Substitutions in a minibinder against a helix-turn-helix transcriptional regulator

The starting design was a 64-residue minibinder that laid two helices against a helix-turn-helix transcriptional regulator from the Terrabacteria group. All structures and outcomes here were computed by a prediction model, not measured, and may not reflect real binding.

Target sequence: MESKLFGQCPYVTAQTVVQGKWAILILHDLSKEPVRFNTLLRILPSMTHATLARQLKQLQEYGLIVRKEYPQIPPKVEYSLSELGQEFLPTLDAFHQFGLKYMEYLNNQNPSRPDPAQSESEMQTNLH

Starting binder sequence: VKLTPKQEREMLEDFIDAFNEFLNALASIAENEPDKEEQERLIRREKRIFQRDMAAIARKYAQQ

In silico complex, binder last:
Amino acid sequence: MESKLFGQCPYVTAQTVVQGKWAILILHDLSKEPVRFNTLLRILPSMTHATLARQLKQLQEYGLIVRKEYPQIPPKVEYSLSELGQEFLPTLDAFHQFGLKYMEYLNNQNPSRPDPAQSESEMQTNLH
Amino acid sequence: VKLTPKQEREMLEDFIDAFNEFLNALASIAENEPDKEEQERLIRREKRIFQRDMAAIARKYAQQ
């Protein structure tokens, strides 16, 4: 059951459409090219056929992905990000870039050549 | 630090877990705190918690 704030609050609305273990991971895996169902199933370890089908249906119902069937023999079905689904990718990119910058910050504060006395002090400082 | 493709995937999964917790907290604040000034204070606190979680993820993979 969706919150009364769905469509009313940006945080609740965003959380609702991308919540759960799989939604963001699926959006990420569709970021570069259209992907077939069985390819998604293979690259999402521990994912079951039933769970992936439900997740894809839900993401499609929220308008974040598109299912496209190509008229060829044998039939080809692919999933891709919708225009709206693509708008989520900058959020992932921003987080990734922040993570890289924070790793750089940590490396600059705690070089990999420890002085035993200095390392104890530096470790405690880095934990604050 | 250069990560293997497996490590990159694991780091992404750790991020998704932390990000879901962050979004859930923000949604809870929006649903349960009617005062805007207090909402903003709680949101700032959740941002700091999320940054702490990111630092822990970064430290985990920097030590591998």

Helix 1 supplied most of the interface. Its L12, F15, I16 and F19 covered a largely hydrophobic patch formed by target I24, L25, H28, F88, L92 and F95, while its L23, L26 and A27 lay along target Y11, V12 and Q15. Binder R9 formed a salt bridge with target D29, and binder N20, N24 and E31 hydrogen-bonded to the target's G20 backbone, Q15 and S3, respectively. From helix 2, M54 rested on target F95 and F98, and A55 and A58 on target Y102. Each mutant was made from, and compared with, the best design so far, called the incumbent.

By the model's reckoning, the Q51→F mutant was a stronger binder than the starting design, and it became the incumbent. Neither side chain at this helix 2 position held a steady target contact, but binder R59 and A62 now reached target L106 and M103. The benefit may have been indirect, through the seating of the helix.

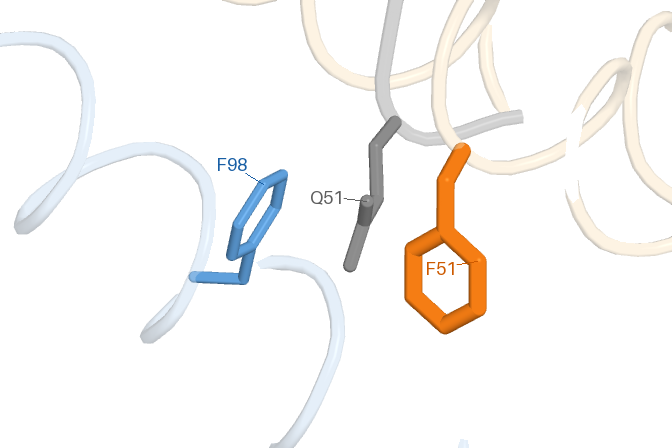
Q51→F near target F98, with the old side chain in gray, the new one in orange and the target in blue. Here and below, any dashes link polar atoms that lie close in one sampled model; the description keeps to bonds found in a majority of the models.

With V1→M/A58→V, engagement with the target was predicted to be impaired. The binder's first residue still touched target M103. On helix 2, V58 added target F98 and G99 to alanine's contact with Y102, but binder L12, R59 and A62 lost target L25, L106 and M103, respectively. Valine may have propped the helix away, though its effect was not isolated.

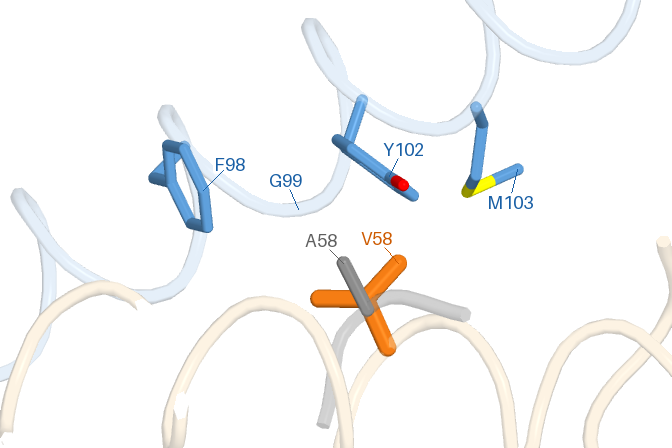
A58→V among target F98, G99, Y102 and M103.

The predicted change in binding for F19→W/M54→V was a large decrease. Binder F19 had sat against target I24 and F88, and M54 against target F95 and F98. The mutant could not be placed reliably, so a poor fit of the larger ring or the shorter valine remained a conjecture.

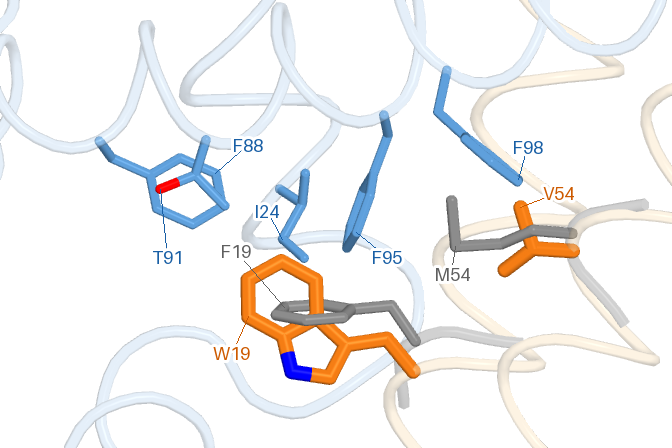
F19→W/M54→V with target I24, F88, T91, F95 and F98.

The model rated A30→I a weaker binder than the incumbent. On helix 1, alanine had only grazed target L5, C9 and V12, whereas isoleucine settled against target C9 and Y11. These firmer contacts did not explain the loss.

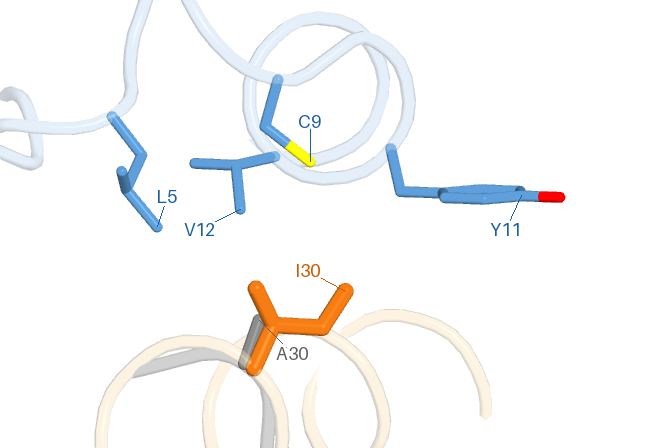
A30→I with target L5, C9, Y11 and V12, the old binder overlaid on the new pose.

Once the binder took on N24→L/R59→I, its expected engagement was severely impaired. Binder N24 had hydrogen-bonded to target Q15, and R59 had leaned on target L106. No dependable pose emerged. Leucine's side chain cannot make that hydrogen bond, which offered one explanation, but either substitution could have been responsible.

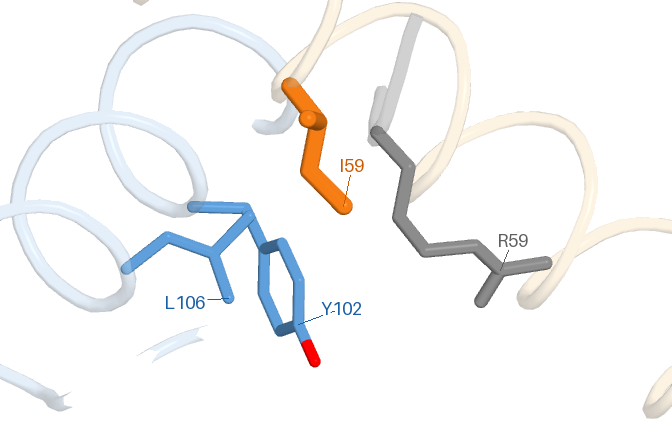
R59→I beside target Y102 and L106.

For E31→I/Y61→N, computed binding decreased. Binder E31 had hydrogen-bonded to S3 in a target loop, while I31 merely brushed target S3 and L5. On helix 2, N61 met target M103 more fully than tyrosine had. The lost hydrogen bond may have outweighed that contact.

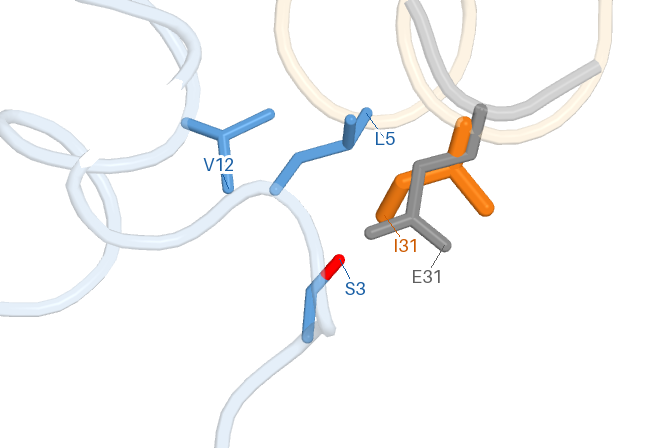
E31→I near target S3, L5 and V12.

As modelled, A55→P was a far weaker binder than the incumbent. Alanine had rested on target Y102, and the mutant had no convincing placement. Proline lacks the backbone amide hydrogen that a helix relies on, so it probably distorted helix 2.

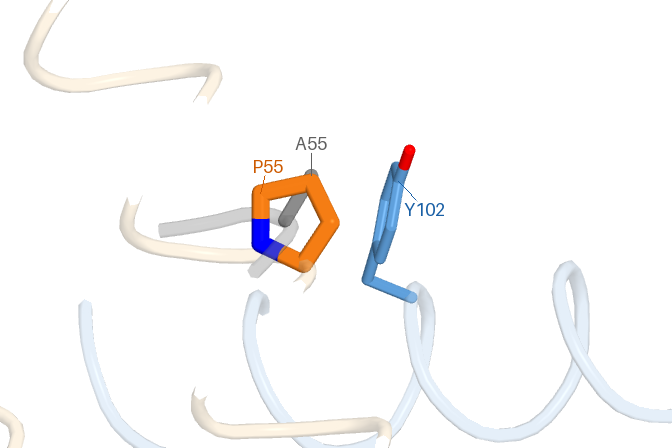
A55→P beside target Y102.

With L26→Y, engagement was predicted to be badly impaired. This helix 1 leucine had lain against target Y11, and the model could not settle on a complex for the mutant. A rigid, larger ring may not have fitted there.

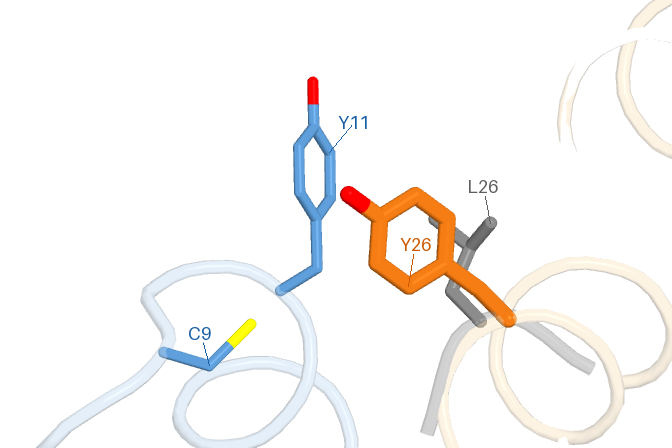
L26→Y with target C9 and Y11.

The expected change in binding for L26→E was a steep drop. Again the pose was uncertain. Glutamate would have put a charge where leucine covered the ring of target Y11. Together, the two mutants suggested a need for a nonpolar side chain of moderate size.

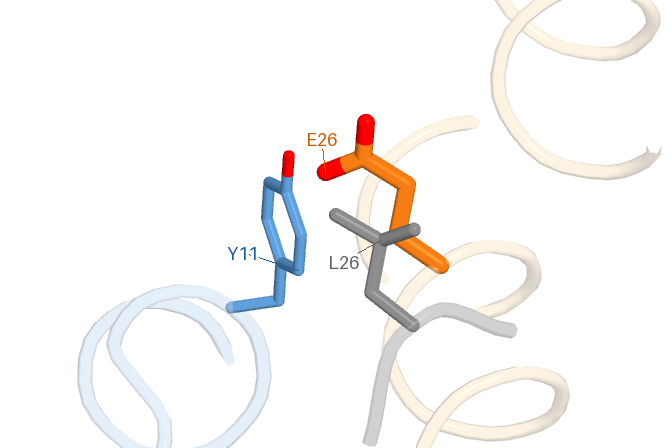
L26→E beside target Y11.

In the model's estimate, F15→M bound more weakly than the incumbent. Methionine kept this helix 1 position's contact with target F95 but exchanged target L92 for H96. Binder F19 and F50 picked up target F95, while binder L12 left target L25. A flexible chain may have filled the site less well than a flat ring.

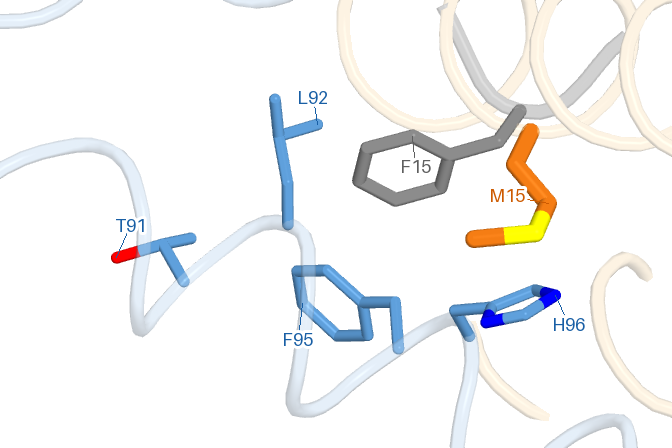
F15→M among target T91, L92, F95 and H96.

Given E8→D/N24→Q, the binder was expected to engage the target less well. D8 retained glutamate's hydrogen bond to target H96, but Q24 scarcely reached target Q15 and lost the bond to it. Packing also shifted at binder L12, F15, I16 and F19. Both mutants lacking N24 had thus fared worse, although neither changed it alone.

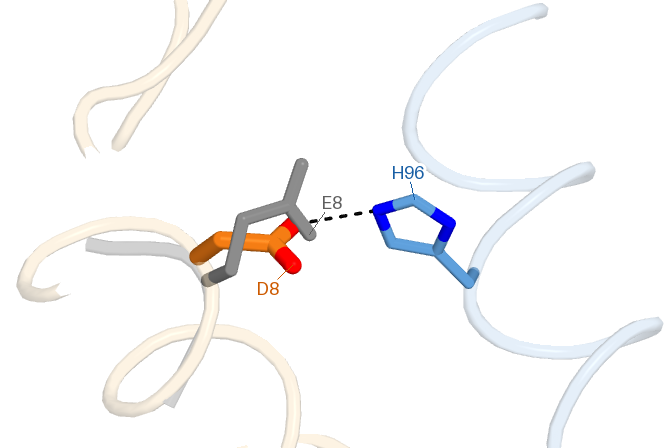
E8→D beside target H96.

Predicted binding increased with F22→M/R59→K, and both substitutions were carried forward. Position 22 on helix 1 had no lasting target contact before or after, and K59 touched target L106 as arginine had. Binder F15, F19 and L23 gained target G99, F95 and A14, respectively, while binder L12 and F15 lost target L25 and L92. Similar shifts had appeared in poorer mutants, so the contacts gave no clear explanation.

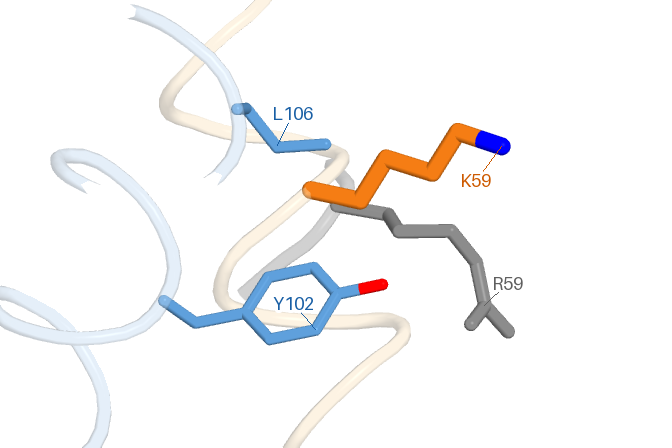
R59→K near target Y102 and L106.

By the model's reckoning, F15→S was a much weaker binder than the incumbent. Phenylalanine had spanned target F95 and G99, whereas serine made no stable contact. Binder F51 gained target F98, but this apparently could not offset leaving a hydrophobic surface uncovered.

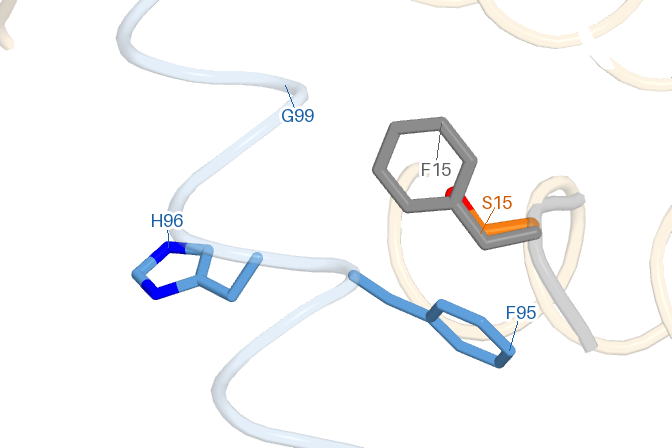
F15→S with target F95, H96 and G99.

When the binder took on N20→L/A55→V, its predicted engagement was enhanced, and this mutant became the incumbent. L20 traded a hydrogen bond to the target G20 backbone for packing against target G20, K21 and I24. V55 kept target Y102 and added F98. Target K21 also gained a salt bridge with binder E13 and a contact with binder I16. Broader nonpolar contact on both helices plausibly helped, though neither substitution could be credited alone.

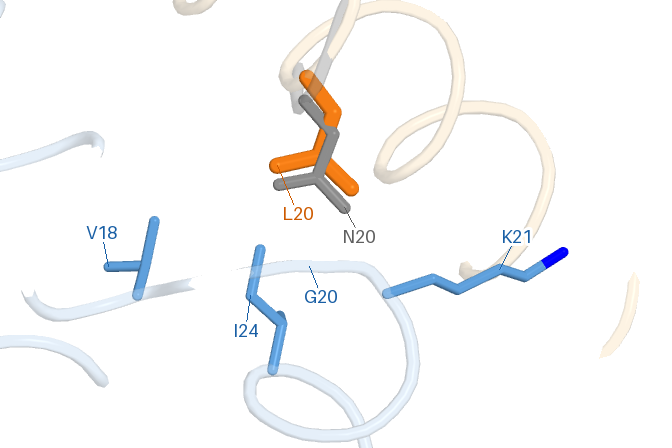
N20→L among target V18, G20, K21 and I24.

For E10→G, there was essentially no computed change in binding, and the incumbent stayed. Neither residue at this helix 1 position contacted the target consistently, which probably accounted for the tolerance.

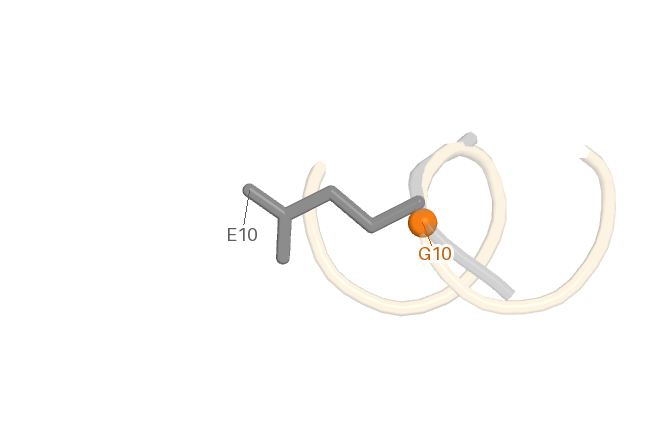
E10→G, with no target residue close enough to be drawn.

The model judged E13→L/D17→H a far weaker binder than the incumbent. Both helix 1 carboxylates had formed salt bridges with target K21, and E13 had also touched target L25. The mutant yielded no trustworthy pose, but removing both negative charges beside the lysine was a plausible cause.

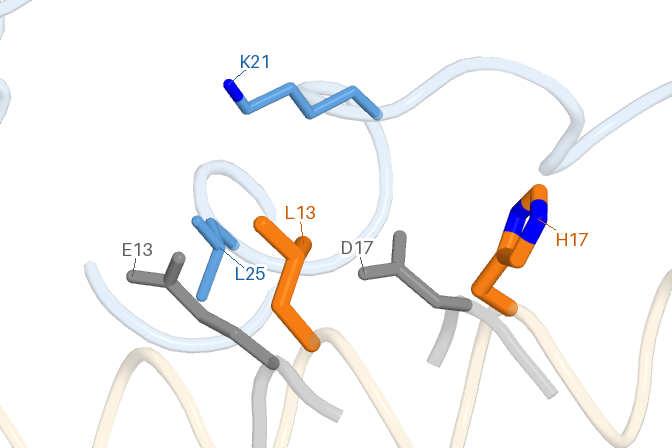
E13→L/D17→H with target K21 and L25.

With E13→D/F15→Y, modelled engagement was impaired. The shorter D13 still touched target K21 but lost the salt bridge and target L25. Y15 kept target F95, while target G99 passed to binder M11, and binder I16 lost target L92. Either aspartate's reduced reach or tyrosine's hydroxyl in a nonpolar site could have been the cause.

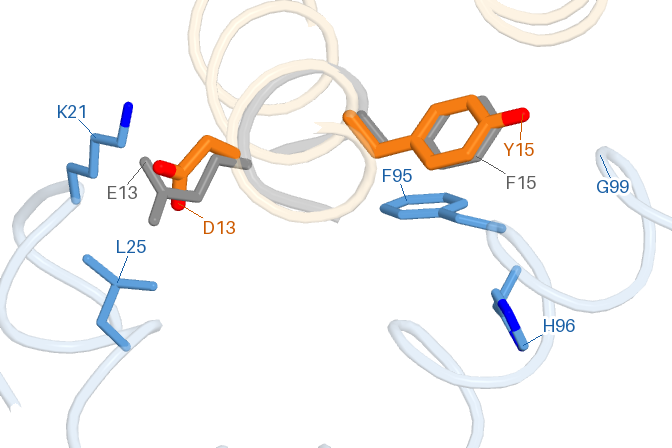
E13→D/F15→Y with target K21, L25, F95, H96 and G99.

The best design overall carried N20→L/F22→M/Q51→F/A55→V/R59→K. It was predicted to bind far better than the starting design, with a confidently modelled interface.

Final binder sequence: VKLTPKQEREMLEDFIDAFLEMLNALASIAENEPDKEEQERLIRREKRIFFRDMVAIAKKYAQQ

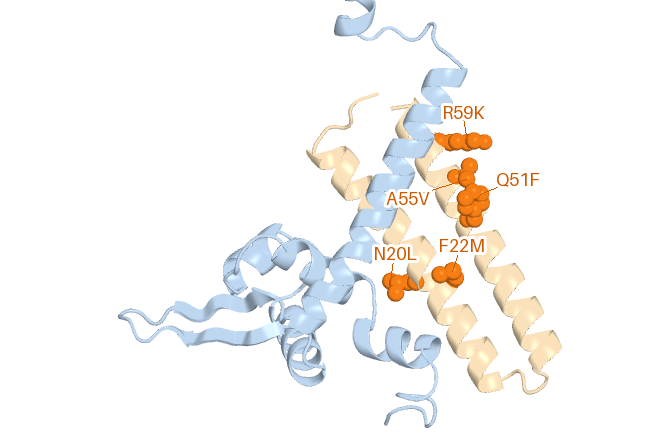
The whole final complex, with the target in pale blue, the binder in pale orange and the side chains that differ from the start as orange spheres.

Against this target, the predictions favored a closely fitted hydrophobic face on helix 1: phenylalanine at 15 against target F95 and G99, leucine at 26 against target Y11, and I16, F19 and L20 around target I24. On helix 2 they favored F51, M54, V55 and a small A58 along the target's aromatic F95, F98 and Y102. The preferred polar partners were E13 and D17 for target K21, N24 for target Q15, and E31 for target S3. Single substitutions supported the choices at binder positions 15, 26 and 51, while the rest depended on paired substitutions or contacts alone. The predictions disfavored serine or methionine at 15, tyrosine or glutamate at 26, isoleucine at 30 and proline at 55, as well as mutants that gave up those polar partners.